The nanobody covers a patch of a GIY-YIG domain-containing protein from Arcobacteraceae, made up of a strand near the N-terminus, the loop and helix that follow it, and a second strand from later in the chain. All structures and binding effects described here were computed, and none was measured.

Target sequence: MNLTINYKNIYELFSNSSFILDKSTINFVKEINANIPNSFGVYIFYKNSKNYENIIYIGKAGVITTSGDKKSQGLQKRLTNIRDNKPANIYYKNIFDFLNLDEIVIEYFETKQRYIPTFVEASLIQEYFFLNNKLPVLNKSF

Starting nanobody: QVQLVESGGGLVQAEGSLRLSCLVSGDIFSKSQLGWYRQAPGKQREFVARIGPGSTTSYADSVRGRFTISKDNSKKTLYLQMGSLQPEDTAVYYCRLYKNNFYWGQGTQVTVSS

Residues are numbered sequentially along each chain, without an antibody numbering scheme. In the starting model, the binder's Q33 (CDR1) and Y98, N100 and F102 (CDR3) lay along the target's S18–I20 stretch. The binder's R50 (CDR2) and R96 (CDR3) paired with target acids, R50 with D22 and both with E103. Each trial mutated the binder and was compared with the baseline, the best design up to that point.

## Trial 1

R50D+R96V+N100V greatly reduced predicted binding. Both arginines had formed salt bridges, and N100 had hydrogen-bonded to target S18. The mutations removed the positive charges, put a carboxylate near the acidic D22 and E103, and left position 100 without a polar side chain. The variant could not be placed on the target with confidence. Charge repulsion is a plausible contributor, but the effects cannot be separated. The starting design remained the baseline.

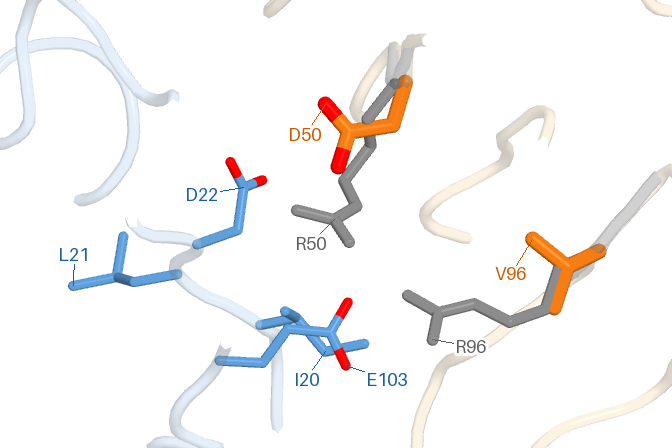
R50D and R96V, overlaid on the baseline pose near target I20, L21, D22 and E103, with old side chains gray, new ones orange and target residues blue. Only one of the repeated predictions is pictured each time, with dashes for its possible hydrogen bonds; a bond that most other predictions lack is treated as absent in the text.

## Trial 2

With S32A+G54A+S55G, predicted binding was essentially unchanged. None of these positions, one in CDR1 and two in CDR2, had held a steady contact, and afterwards only A54 grazed the target, at A34. Elsewhere, binder S58 gained a hydrogen bond to the backbone of target S24, and binder N100 one to target S17, with no net benefit. The mutations were not kept.

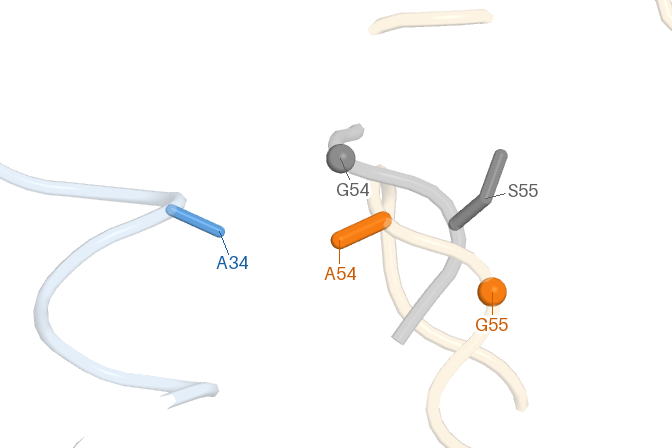
G54A and S55G, shown with target A34.

## Trial 3

T56S+S58G+K99R improved predicted binding. In CDR2, T56 had packed against target K30 and hydrogen-bonded to E31, whereas serine only brushed E31. Position 58 went from light contact with target D22, S24 and T25 to light contact with S24 alone. In CDR3, arginine skimmed target S17 much as lysine had.

The new hydrogen bonds lay elsewhere, from binder R50 to target S24 and from binder N100 to target S17. Smaller side chains may have let CDR2 settle differently, but the contacts do not clearly explain the gain, and no single mutation can be credited. All three entered the baseline.

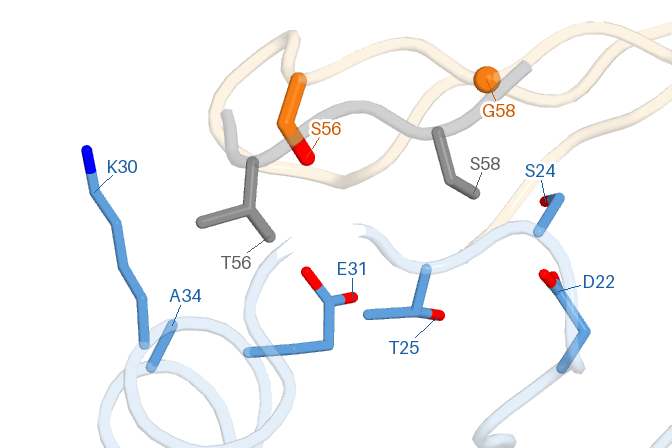
T56S and S58G, with target D22, S24, T25, K30, E31 and A34.

## Trial 4

Q33W+R50L+N100T was expected to reduce affinity sharply. Q33 had packed on target F19 and I20 and hydrogen-bonded to the I20 backbone. R50 had engaged target D22 and S24, and N100 had bonded to target S17, S18 and K50. Tryptophan adds considerable bulk, leucine cannot form a salt bridge, and threonine has less reach than asparagine. No reliable pose emerged to show which change mattered, and the set was dropped.

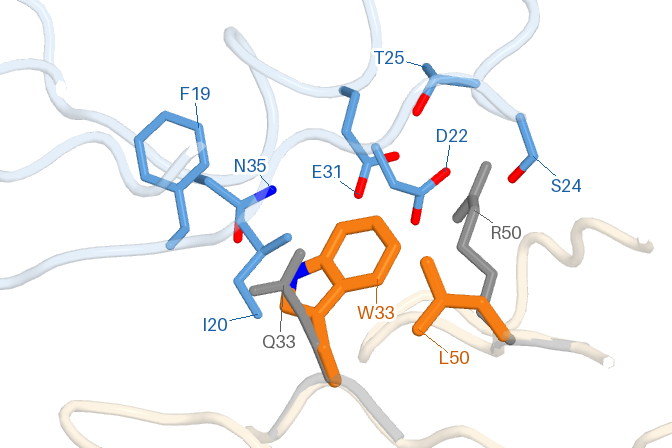
Q33W and R50L, overlaid on the baseline pose among target F19, I20, D22, S24, T25, E31 and N35.

## Trial 5

Y98F, on its own, reduced predicted binding. The tyrosine had packed along target S18, F19 and I20 and hydrogen-bonded to S18. Phenylalanine keeps the ring and lacks only the hydroxyl, yet its position on the target was uncertain. This suggests that the hydroxyl helps fix the ring against the strand. Y98 was retained.

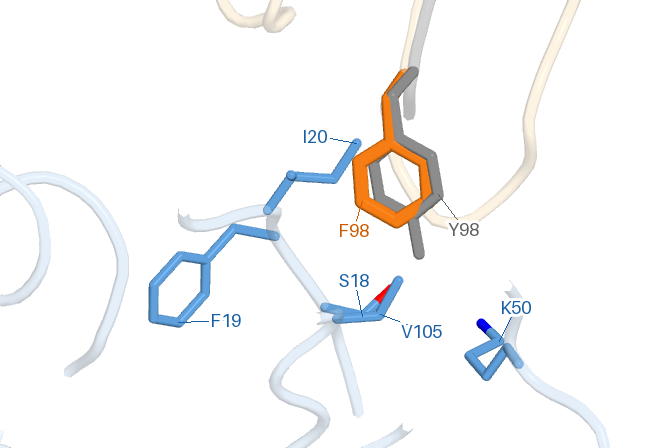
Y98F, with target S18, F19, I20, K50 and V105.

## Trial 6

Predicted binding was also reduced by R99T. Arginine had made only glancing contact with target S17, and threonine made no steady contact at all. So small a difference hardly explains the result, although a long, positively charged side chain may reach polar groups that threonine cannot. The baseline kept R99.

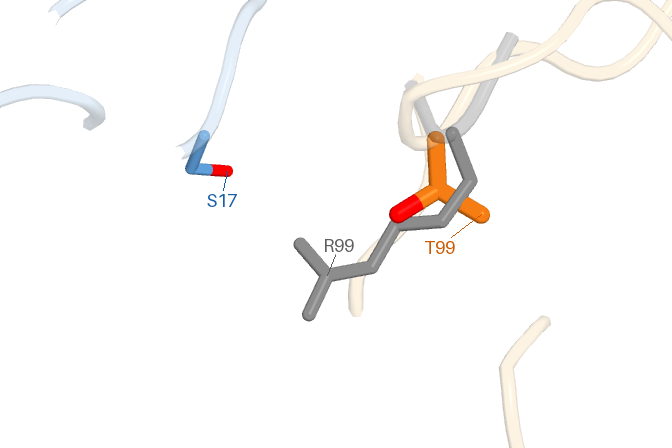
R99T, shown with target S17.

## Trial 7

Y98H caused a large reduction in predicted binding. Histidine is aromatic and can form hydrogen bonds, but it is smaller and more polar than tyrosine, and the model gave no dependable pose. It probably neither reproduces the bond to target S18 nor covers F19 and I20 as well. That would fit the milder loss with phenylalanine, which preserves the larger hydrophobic ring. The mutation was discarded.

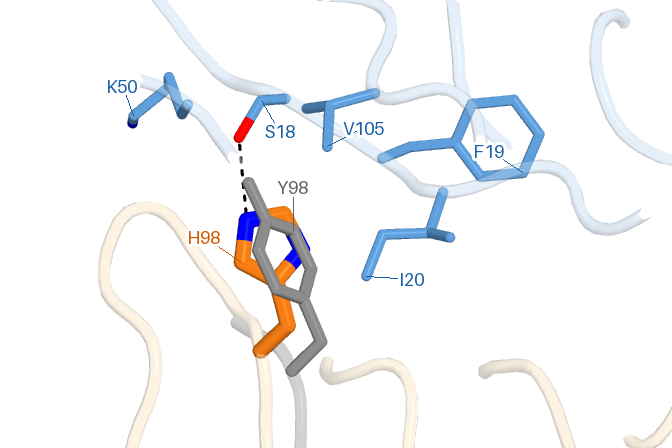
Y98H, with target S18, F19, I20, K50 and V105.

## Trial 8

Tested alone, Q33W was expected to reduce affinity severely. Glutamine had lain against target F19 and I20 with its amide bonded to the I20 backbone, while the tryptophan variant had no well-defined pose. A rigid indole is probably too bulky to make the same approach to the strand. This mutation could by itself account for the loss in trial 4, which therefore says little about R50L or N100T. Q33 stayed.

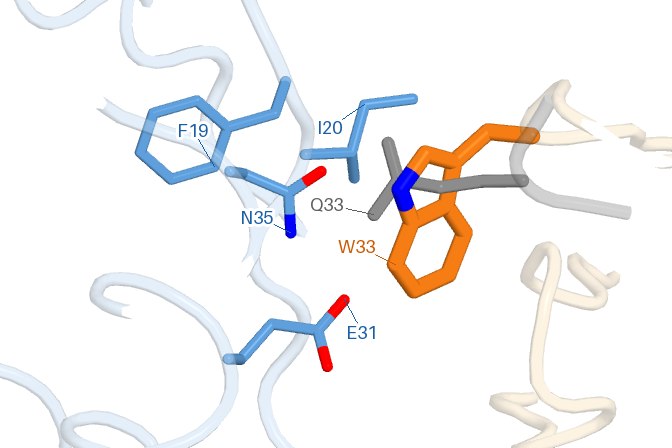
Q33W, with target F19, I20, E31 and N35.

## Trial 9

R50V greatly improved predicted binding. Arginine had formed a salt bridge with target D22 and a hydrogen bond with S24, whereas valine simply packed against D22. Around it, the binder's framework residue F47 gained packing on D22, P53 packed on target N35, and the G54 backbone hydrogen-bonded to target K30. Binder Q33 lost its packing on F19, and N100 lost a hydrogen bond to S18 while still holding that residue's backbone.

A likely reading is that the long arginine had held CDR2 away from the target, and that a compact, uncharged side chain let the loop close onto the helix. Burying a charged group is costly, so a salt bridge need not be a net gain. This variant became the baseline, and in its model binder R99 also hydrogen-bonded to target S17, N35 and Y108.

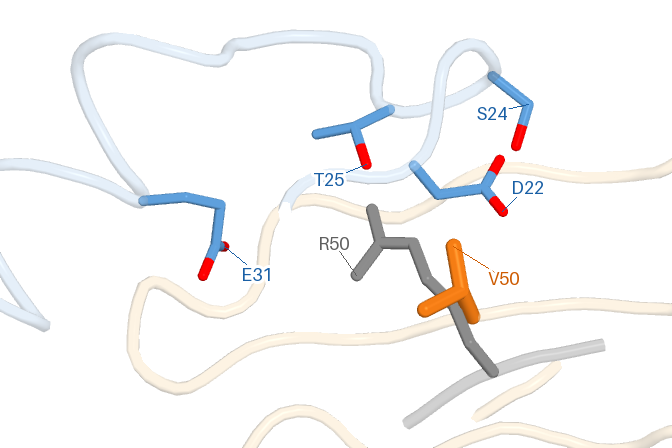
R50V, with target D22, S24, T25 and E31.

## Trial 10

For Y59W+Y98E+R99W, predicted binding was greatly reduced. In the baseline, Y59 of CDR2 had just reached target S24, Y98 had packed on S18, F19, I20 and V105, and R99 had bridged S17, N35 and Y108. The variant adopted a different pose, with the W59 backbone bonded to target N85, E98 to N89 and the W99 backbone to N27. Losing both the tyrosine ring and the arginine's hydrogen bonds probably undermined the original arrangement, and the new contacts did not compensate. The baseline was kept.

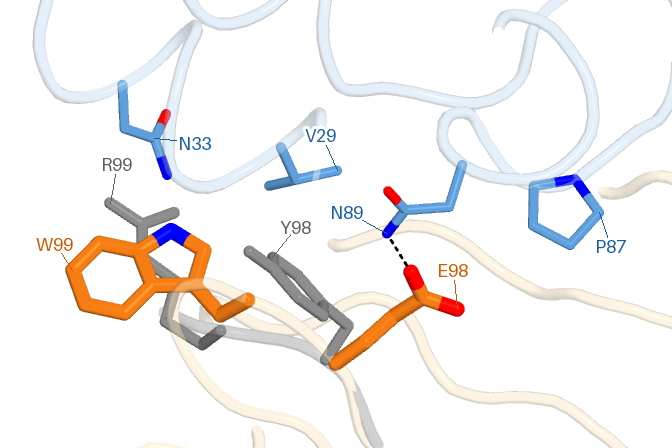
Y98E and R99W, with target V29, N33, P87 and N89 and the baseline binder overlaid on the variant's pose.

## Trial 11

Q33R+G54M+R96L was expected to reduce affinity substantially. Q33 had held target I20, the G54 backbone had bonded to K30 and E31 in the target helix, and R96 had paired with E103. The mutations put longer side chains at two close approaches and removed the salt bridge. Any of these could explain why no trustworthy pose was found, and none was carried forward.

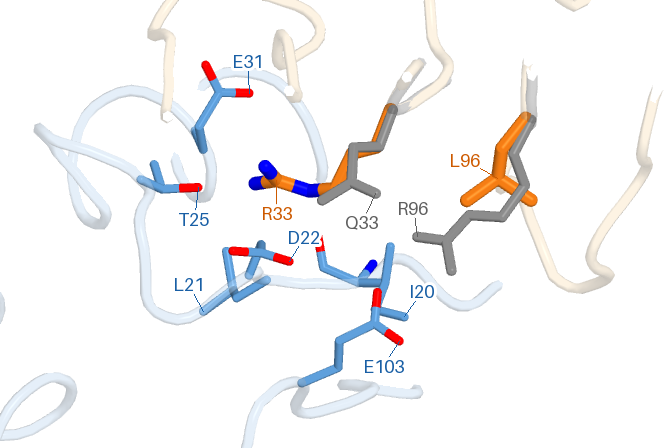
Q33R and R96L, overlaid on the baseline pose near target I20, L21, D22, T25, E31 and E103.

## Trial 12

A large reduction in predicted binding followed S55T+Y59F+R99G. S55 had bonded to target E31 through its backbone, and Y59 had only a marginal contact with S24. Those two substitutions are chemically modest, whereas glycine removes the side chain that had reached target S17, N35 and Y108 and makes CDR3 more flexible. R99G is thus the likeliest cause, in line with trial 6, but it was not isolated and the pose was unresolved. The set was rejected.

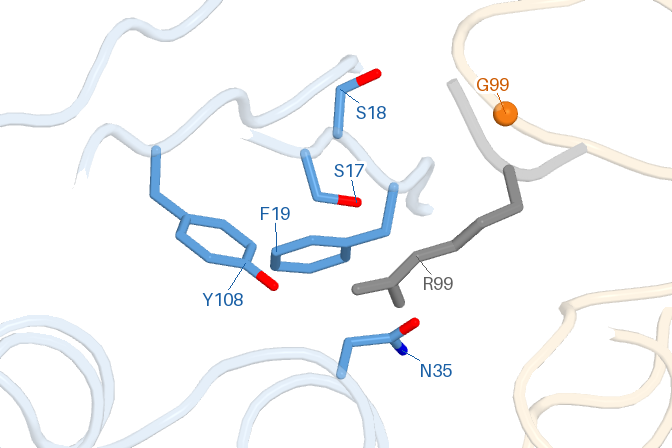
R99G, overlaid on the baseline pose with target S17, S18, F19, N35 and Y108.

## Trial 13

P53G+S56F+Y98W strongly reduced predicted binding. P53 had packed on target N35, and S56 had fitted against N27 and E31, hydrogen-bonding to both. Glycine gives up the proline's packing and rigidity, phenylalanine may crowd the serine's site, and tryptophan replaces the tyrosine at the target strand with a larger ring lacking a hydroxyl. Without a credible pose, their contributions remain unknown. The baseline did not change.

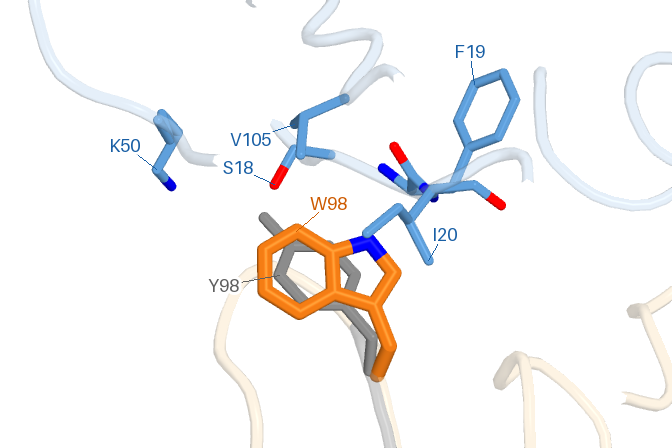
Y98W, overlaid on the baseline pose with target S18, F19, I20, K50 and V105.

## Trial 14

With G52Y+S56Y+N100Y, the expected affinity was greatly reduced. G52 had sat just within reach of target E31, S56 against N27 and E31, and N100 in a hydrogen-bond network with S17, S18 and K50. Three tyrosines probably needed more room than these sites offered, although the model was too uncertain to locate any clash. None was retained.

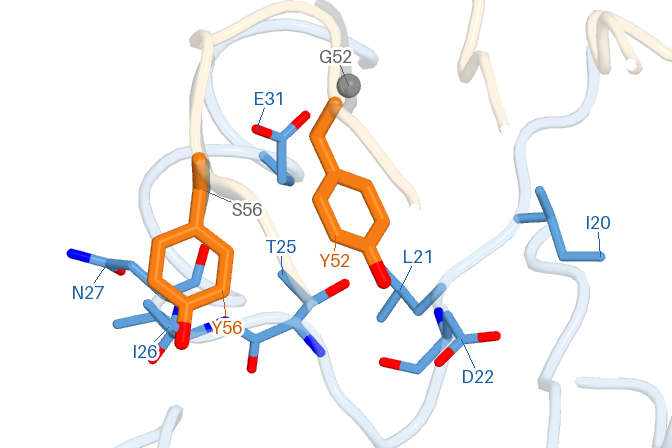
S56Y and G52Y, overlaid on the baseline pose near target I20, L21, D22, T25, I26, N27 and E31.

## Trial 15

P53I+S55D+Y98H reduced predicted binding by a wide margin. Isoleucine replaced the proline on target N35, and aspartate brought a negative charge to a position whose backbone had bonded to the acidic E31. Histidine again displaced the tyrosine on the target strand, and no convincing pose remained. Y98H alone had been very damaging on the earlier baseline, so the other two mutations cannot be judged. The baseline stood.

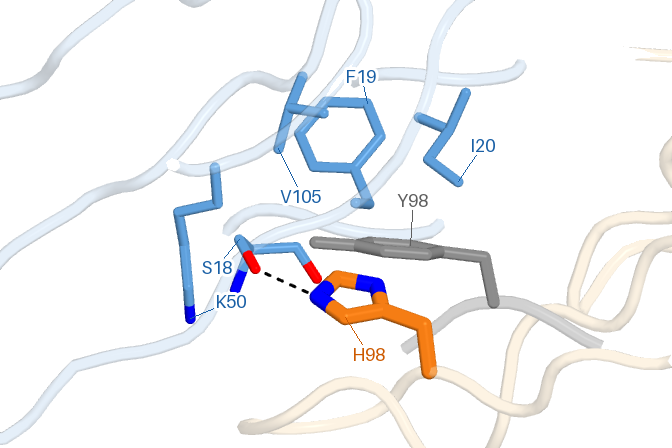
Y98H, shown with target S18, F19, I20, K50 and V105.

## What the predictions favor

The best design was the trial 9 variant, carrying R50V+T56S+S58G+K99R. Its predicted binding was greatly improved over the start, and its interface was modelled with confidence.

Final nanobody: QVQLVESGGGLVQAEGSLRLSCLVSGDIFSKSQLGWYRQAPGKQREFVAVIGPGSSTGYADSVRGRFTISKDNSKKTLYLQMGSLQPEDTAVYYCRLYRNNFYWGQGTQVTVSS

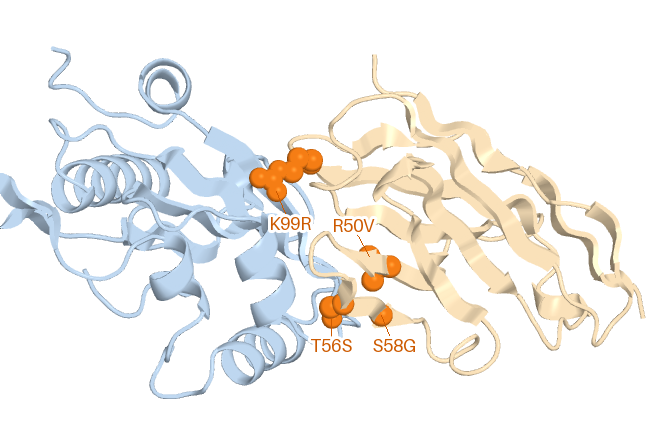
The final complex, with the target pale blue, the binder pale orange and the side chains that differ from the start as orange spheres.

Along the target's S17–I20 strand, the predictions favor side chains that combine close packing with well-placed hydrogen bonds. Single mutations support the binder's tyrosine at 98, glutamine at 33 and arginine at 99. The binder's N100 also bonds to this strand, F102 packs on I20, and R96 pairs with target E103, although none of those three was tested alone.

At target D22, the predictions favor compact valine over arginine at binder position 50, with F47 packing alongside. The rest of CDR2 meets the target's I26–N35 loop and helix largely through backbone hydrogen bonds, an arrangement that appears to suit the small residues at 52 and 54–56 and the proline at 53.

The clearest things to avoid are tryptophan at binder position 33, phenylalanine or histidine at 98, and shortening R99 to threonine. Bulky residues in the 52–56 stretch and acids facing target D22 or E31 also look unfavorable, but that evidence comes only from combined mutations.